# A minibinder for the UPF0301 protein NCTC9601_00103

The site on NCTC9601_00103, a UPF0301 protein from Enterobacteriaceae, poses a mixed chemical problem. A strand offers backbone groups that need hydrogen-bond partners, while the nonpolar surface beside it is bordered by charged side chains. A binder has to pair with the strand and cover that surface without stranding a charge away from water.

Target sequence: MNLQHHFLIAMPALQDPIFRRSVVYICEYNDEGAMGIIINKPLENLQVEGILEKLKIVPEPRNPEIRLDKPVMLGGPLAEDRGFILHTPPSDFSSSIRISDNTVITTSRDVLETLGTDRQPGNVLVALGYSSWEKGQLEQEIFR

Starting binder, 64 residues: QKFSSRWYIVPLSDDIDDWFKWFNLLIKAIKKFDKIIKKNGLDEEEEEEILIKLIEELLKKAKQ

Structure prediction before any mutation:
Amino acid sequence: MNLQHHFLIAMPALQDPIFRRSVVYICEYNDEGAMGIIINKPLENLQVEGILEKLKIVPEPRNPEIRLDKPVMLGGPLAEDRGFILHTPPSDFSSSIRISDNTVITTSRDVLETLGTDRQPGNVLVALGYSSWEKGQLEQEIFR
Amino acid sequence: QKFSSRWYIVPLSDDIDDWFKWFNLLIKAIKKFDKIIKKNGLDEEEEEEILIKLIEELLKKAKQ
């Protein structure tokens, strides 16, 4: 079984404060464990535009049709100060991993520099932090 | 006594190219689920049945 490129939806029995009512996208699944991003838990009062402002990134040239007032998600409890950007192609950013034909995860600044411009990937979700499962842990949570 | 699975697994198939649309639909389904269970005082098995039904309805809709 390979859970890469799957959503996990928290069942009612999962009451952990971080993962209750969560939807997780699994970016990596292998013999050493799994890595995922919670996609449905917005950080309060933090939008993509706010991340760009903090990093002093100014979209140039700005495409006014592209909204930057989208929420940033809490991707998980690990490395909450690091950006994990889920997006559609292209996949040639500095630190990109192609997960599927239409899904890329990028952690480098260069993808953020495209946001708000015509170079932006067609769909983008910005998260801070990630979720991880050690070897065998996710399987135990699924099968008990 | 322990309950069954903590996760419902949703595979993304190649037939569903607009998977970011799935993000929004799944988020909406979880919000709807949460509203339903707050109103009804359901047991855990009933809550699981409702969640699975909502997810299955979304999966049918996304394939149309």

Every structure here is computed, and every outcome is inferred from those models rather than measured.

The starting binder lays its own strand, Trp7 to Pro11, along target Phe7 and Ile9. Its first helix runs across the adjacent surface toward target Arg21, and its second covers the target loop from Met11 to Ala13. Residues belong to the binder unless marked as the target's. Each design is made from the running best, initially the starting binder.

Design 1. With Phe20 to Asp in place, the target is predicted to be engaged about as well as by the running best, which stays. In the first helix, Phe20 covers target Leu86 to Thr88 and Asn123 to Leu125, whereas Asp reaches only target Asn123. Neighbouring Trp19 takes over part of that surface, which may offset the missing ring.

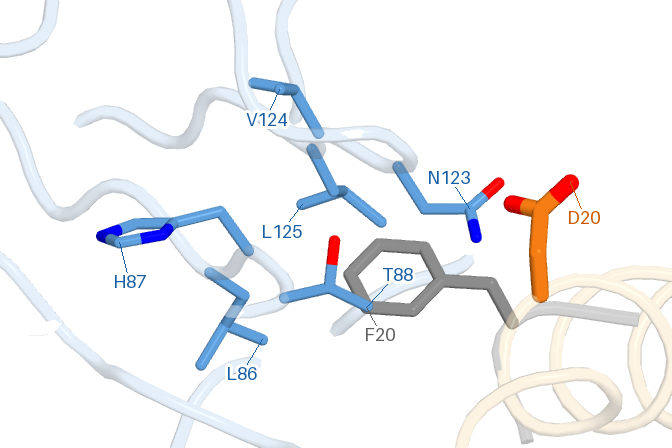
Phe20 to Asp, with the old side chain gray, the new one orange, and target residues including Leu86, Asn123 and Leu125 blue. In every panel, a dashed line is a polar contact in that particular model; the text follows the consensus of the predictions, so the two can differ.

Design 2. Under Asp17 to Glu and Glu44 to Trp, predicted affinity drops sharply. Loop residue 17 loses its glancing contact with target Asn102. In the second helix, residue 44 moves from target Ala13 onto target Pro12 and Arg21, while Ile30 and Phe33 lose that arginine. The indole may be crowding out the first helix, though the two mutations cannot be judged separately.

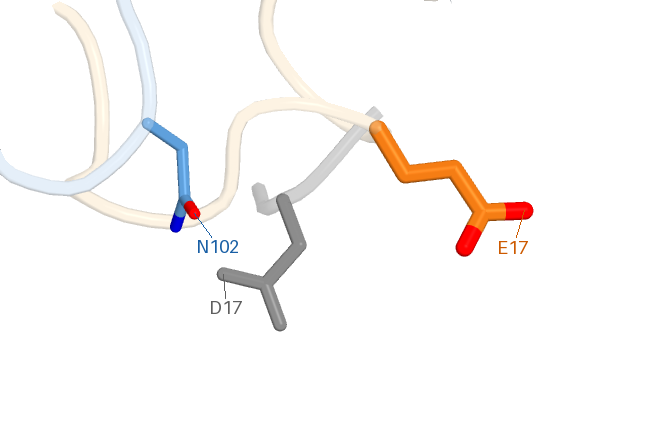
Asp17 to Glu beside target Asn102.

Design 3. For Phe3 to Lys with Phe33 to Asn, the computed verdict is a loss. Phe3, near the N-terminus, only grazes target Arg144, while Phe33 in the first helix lies against target Pro12 and Arg21. Neither replacement keeps a lasting contact. Lost packing at 33 is a plausible cause, but this pair does not isolate it.

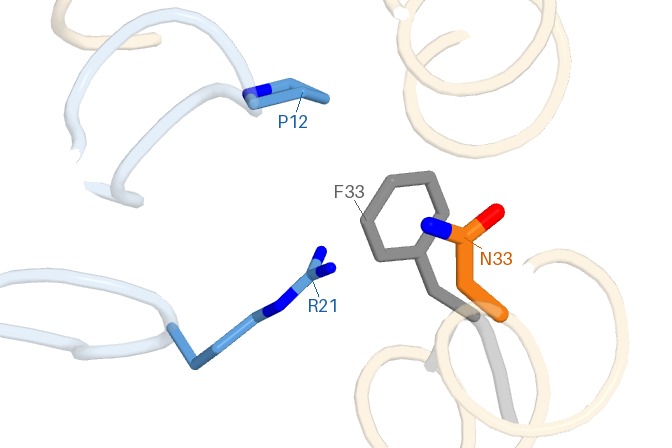
Phe33 to Asn with target Pro12 and Arg21.

Design 4. With Asp18 to Ser and Ile55 to Trp, the modelled binder engages the target less well than the running best. Loop residue 18 stays clear of the target, and residue 55 in the second helix meets target Ile9 in either form. Trp19 loses its hold on target Thr103, so the added bulk or altered loop may shift the binder's seating.

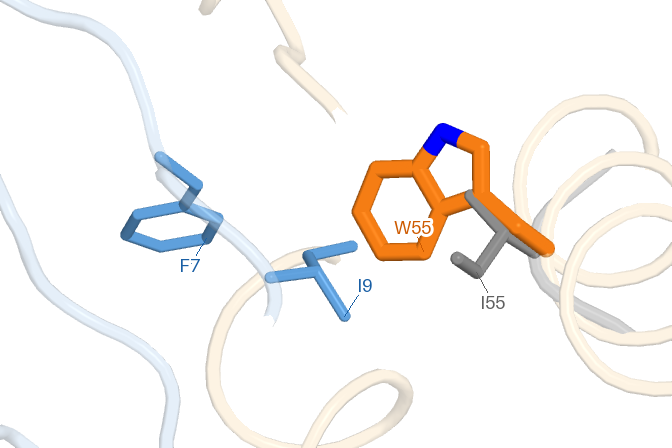
Ile55 to Trp near target Phe7 and Ile9.

Design 5. Under Trp19 to Met, predicted affinity goes up, and this becomes the running best. Early in the first helix, Trp19 touches target Phe7, Tyr25 and Thr103 and hydrogen-bonds to target Thr103 and the Asn102 backbone. Met gives up those bonds and settles against target His5, Phe7 and Tyr25. A smaller nonpolar side chain probably fits more easily here, and hydrogen bonds can be worth little where water can replace them.

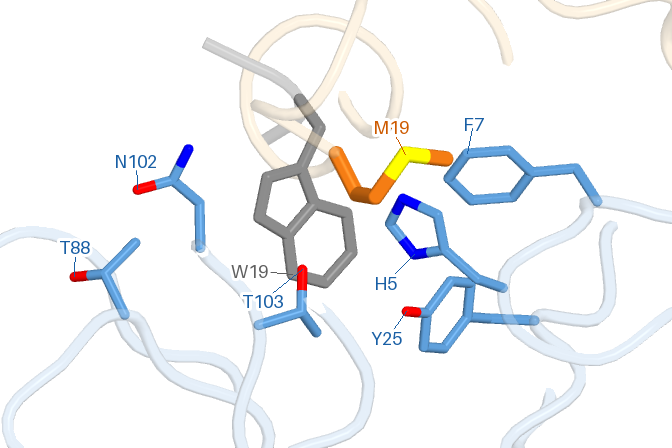
Trp19 to Met among target His5, Phe7, Tyr25, Asn102 and Thr103.

Design 6. The mutations are Arg6 to Lys and Phe33 to Asn, and the predicted verdict is a loss. Just before the strand, Lys6 keeps the backbone hydrogen bond to target Met11 but loses arginine's backbone bond and salt bridge to target Glu141. Asn33 merely brushes target Arg21, where the ring had rested. From this pair alone, either could be responsible.

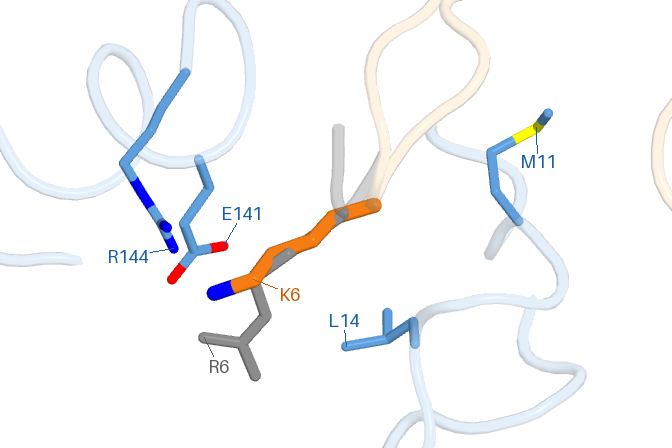
Arg6 to Lys with target Met11, Leu14, Glu141 and Arg144.

Design 7. With Phe33 to Met and Glu47 to Leu in place, predicted engagement is weaker than for the running best. Met33 leaves target Arg21 and only skims target Pro12. Leu47, in the second helix, rests on that proline as Glu did. Nonpolar character alone seems insufficient in this corner, although removing the charge may also matter.

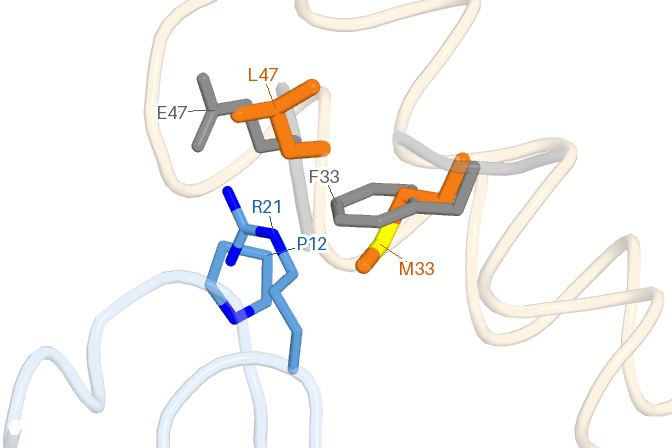
Glu47 to Leu and Phe33 to Met around target Pro12 and Arg21.

Design 8. Under Arg6 to Lys alone, predicted affinity holds steady, and the running best keeps Arg. Lys preserves the backbone bonds to target Met11 and Glu141 without the salt bridge, which therefore looks dispensable. This points to Phe33 to Asn as the costly mutation in design 6.

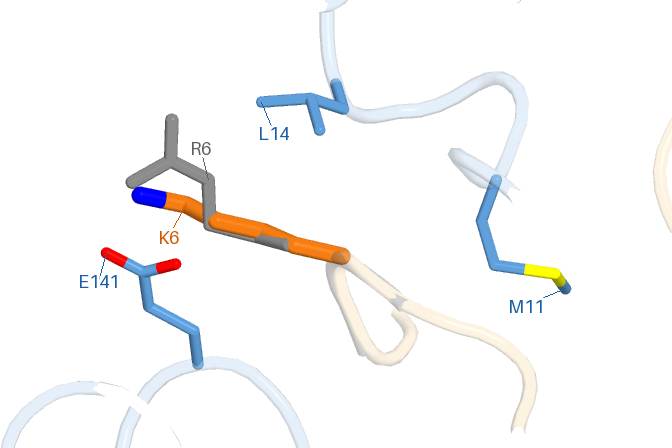
Arg6 to Lys beside target Met11, Leu14 and Glu141.

Design 9. For Phe3 to Arg with Arg6 to Lys, the computed verdict is neutral, and neither is kept. Residue 3 loosens its contact with target Arg144, and Lys6 again keeps its backbone bonds while dropping the salt bridge. At these two positions, side-chain identity appears to count for little.

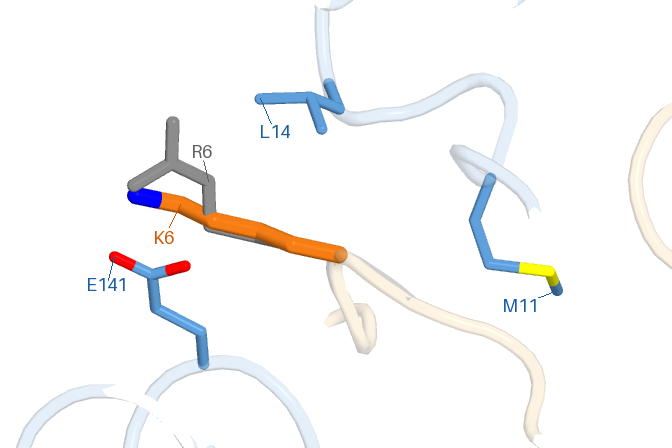
Arg6 to Lys, shown with target Met11, Leu14 and Glu141.

Design 10. With Leu12 to Ile, the binder is expected to engage the target as well as the running best, so Leu stays. This loop residue just past the strand trades target Phe7 for target His6. Moving the branch point seems to exchange one modest contact for another.

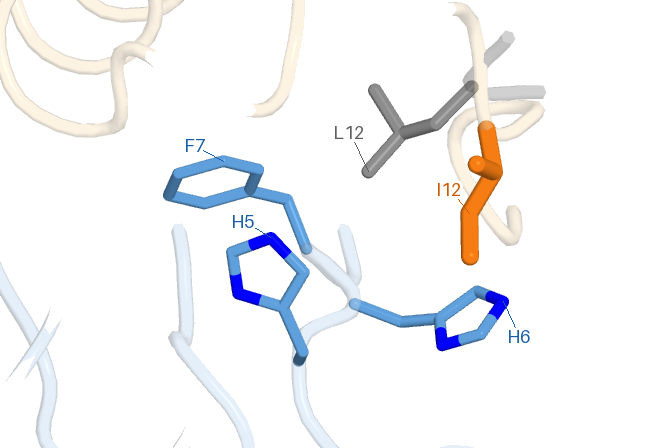
Leu12 to Ile near target His5, His6 and Phe7.

Design 11. Under Phe23 to Met and Ile55 to Met, predicted affinity rises, and both join Met19 in the running best. In the first helix, Met23 keeps target Phe7, Ile39 and Leu125 but releases target Leu86. Met55 still meets target Ile9. Elsewhere, Tyr8 gains packing against target Ile9, and Ser4 takes over from Ser5 in bonding to the target backbone. Flexible side chains may let the helices settle better, but neither mutation can be credited alone.

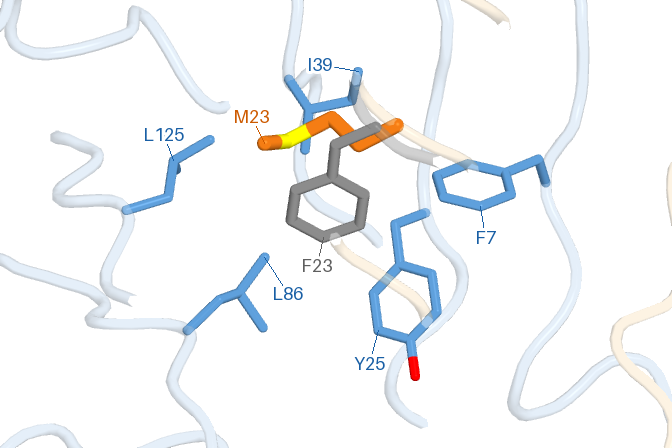
Phe23 to Met among target Phe7, Tyr25, Ile39, Leu86 and Leu125.

Design 12. The mutations are Val10 to Ala and Phe33 to Trp, and the predicted verdict is a loss. Ala10 retains the strand's backbone bond to target Phe7 and its contact with target Ile9. Trp33 meets target Pro12 and Arg21 just as Phe does. These contacts do not explain the decline.

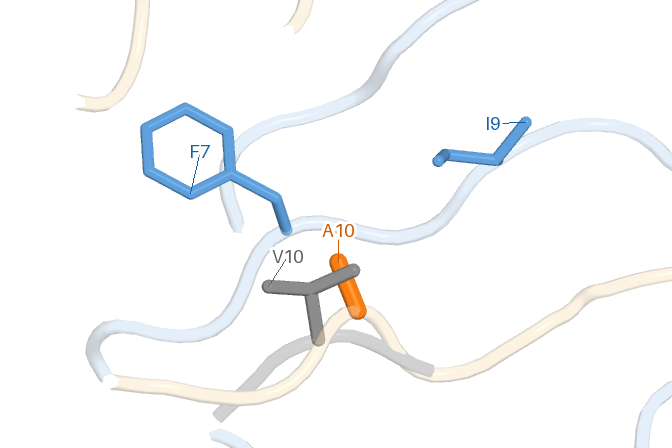
Val10 to Ala against target Phe7 and Ile9.

Design 13. With Arg6 to Lys on the three-methionine background, modelled engagement matches the running best, which is unchanged. The salt bridge to target Glu141 goes, but so does a close approach to the like charge of target Arg144. The backbone bond to target Met11 persists, again suggesting that the main chain does the useful work.

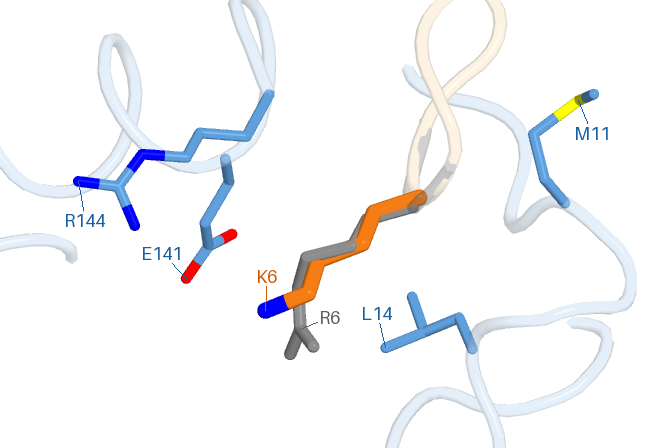
Arg6 to Lys near target Met11, Leu14, Glu141 and Arg144.

Design 14. Under Phe33 to Asn and Glu47 to Ile, computed affinity falls steeply. Asn33 hydrogen-bonds to target Arg21 but loses the ring's packing against it and target Pro12, and Ile30 also parts from the arginine. Ile47 stays on target Pro12. An exposed hydrogen bond is probably poor compensation for that packing, though Ile47 may add to the cost.

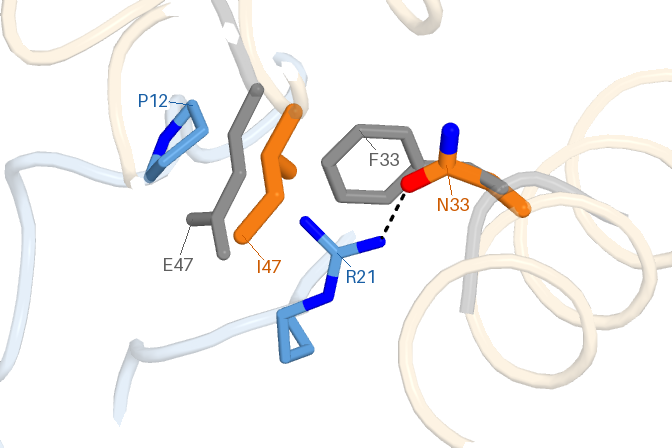
Phe33 to Asn and Glu47 to Ile with target Pro12 and Arg21.

Design 15. For Ser4 to Arg with Ile30 to Val, the predicted verdict is neutral, and neither is carried forward. Loop residue 4 loses its bond to the target Glu141 backbone, but Ser5 and Arg6 form bonds nearby, perhaps compensating. In the first helix, Val30 keeps target Ile9 and Arg21 and adds target Val23.

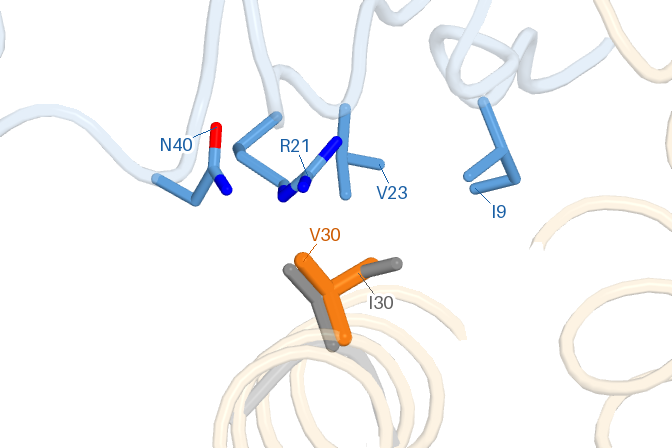
Ile30 to Val among target Ile9, Arg21, Val23 and Asn40.

Design 16. With the binder's Ile9 to Val in place, the target is predicted to be held as well as by the running best, so Ile remains. This strand residue keeps target Ile142 and swaps target Leu3 for target Leu8. Both side chains are beta-branched, which suits a strand and may explain the tolerance.

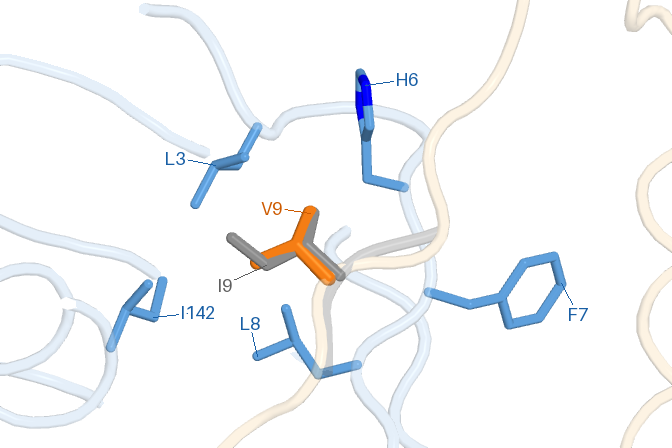
Ile9 to Val with target Leu3, Leu8 and Ile142.

Design 17. Under Phe3 to Arg, expected affinity holds steady, and the mutation is not kept. Phe3 here only brushes target Met11 and Ile142, and Arg finds no stable partner, so there is apparently little to lose.

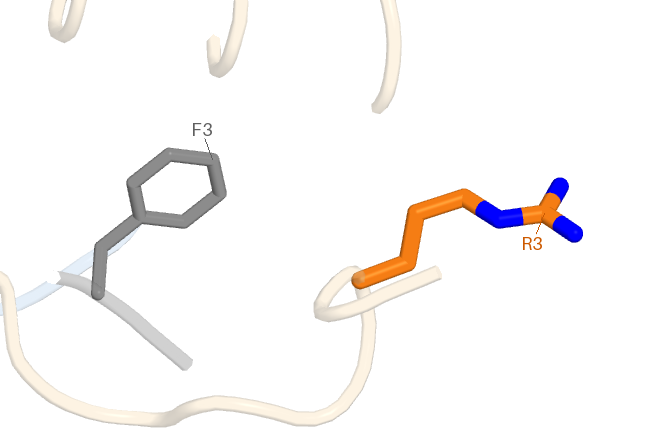
Phe3 to Arg, with the old binder laid onto the new pose and no target residue close enough to draw.

Design 18. For Met19 to Val, the computed verdict is neutral, and Met stays. Val keeps target Tyr25 and Thr103 but no longer reaches target Phe7 or Leu86. The gain in design 5 may thus owe more to removing the bulky indole than to anything special about methionine.

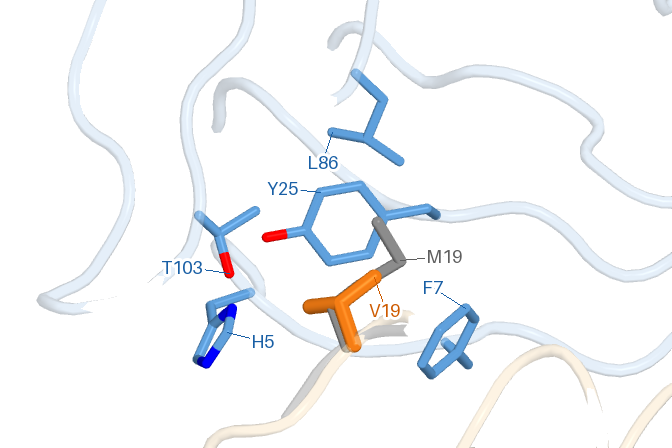
Met19 to Val among target Phe7, Tyr25, Leu86 and Thr103.

Design 19. With the binder's Ile9 to Thr, predicted engagement is level with the running best, which stands. Like Val, Thr touches target Leu8 and Ile142 and lets go of target Leu3. It is also beta-branched, so shape may matter more here than being wholly nonpolar.

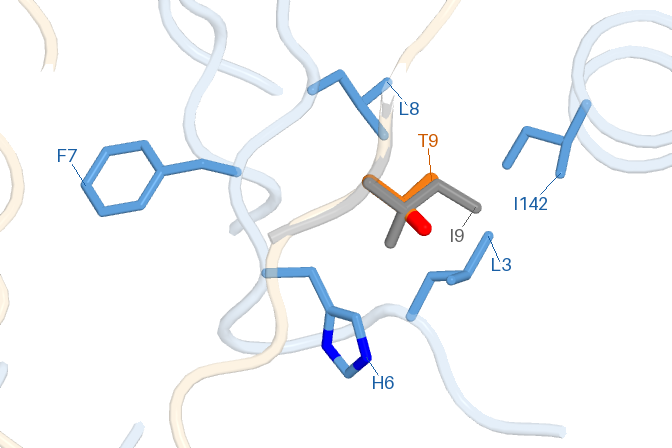
Ile9 to Thr with target Leu3, Leu8 and Ile142.

The best overall is design 11, which carries Trp19 to Met, Phe23 to Met and Ile55 to Met and is predicted to bind far better than the starting binder.

Final sequence: QKFSSRWYIVPLSDDIDDMFKWMNLLIKAIKKFDKIIKKNGLDEEEEEEILIKLMEELLKKAKQ

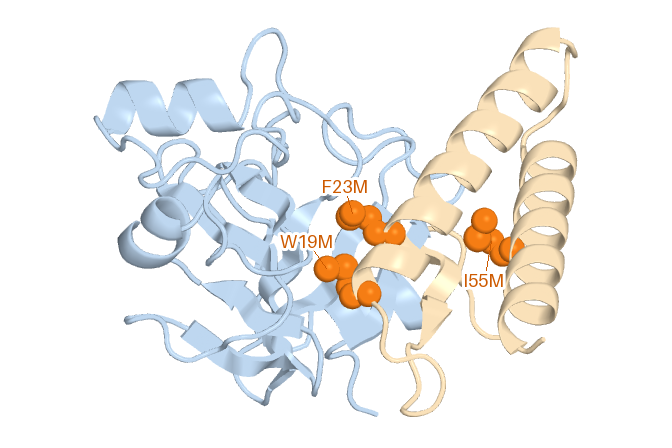
The final complex, with the target pale blue, the binder pale orange and side chains that differ from the start as orange spheres.

The predictions favor a binder that pairs backbone to backbone, through residues 6, 8, 10 and 12, with target Met11, Ile9, Phe7 and His5. In the confidently modelled final interface, Trp7 sits among target Leu8, Leu14, Phe19 and Val24, Asp34 forms a salt bridge with target Arg21, and Leu51 and Ile52 cover target Met11, although no mutation tests these side chains. Over the surface around target Phe7 and Ile9, the models prefer moderately sized nonpolar residues: Met or Val at 19, and the pair of methionines at 23 and 55. Against target Pro12 and Arg21 they favor Phe33, since every design replacing it fares worse, albeit always alongside a second mutation.

The predictions argue against Trp at 19 and Asn at 33. Less certainly, because these appear only in pairs, they also argue against Trp at 33, 44 or 55 and branched nonpolar replacements for Glu47. There is room for Arg at 3 or 4, Lys at 6, Val or Thr at 9, Ile at 12 and Val at 30, and even for Asp at 20 beside Trp19, but none brings a predicted gain.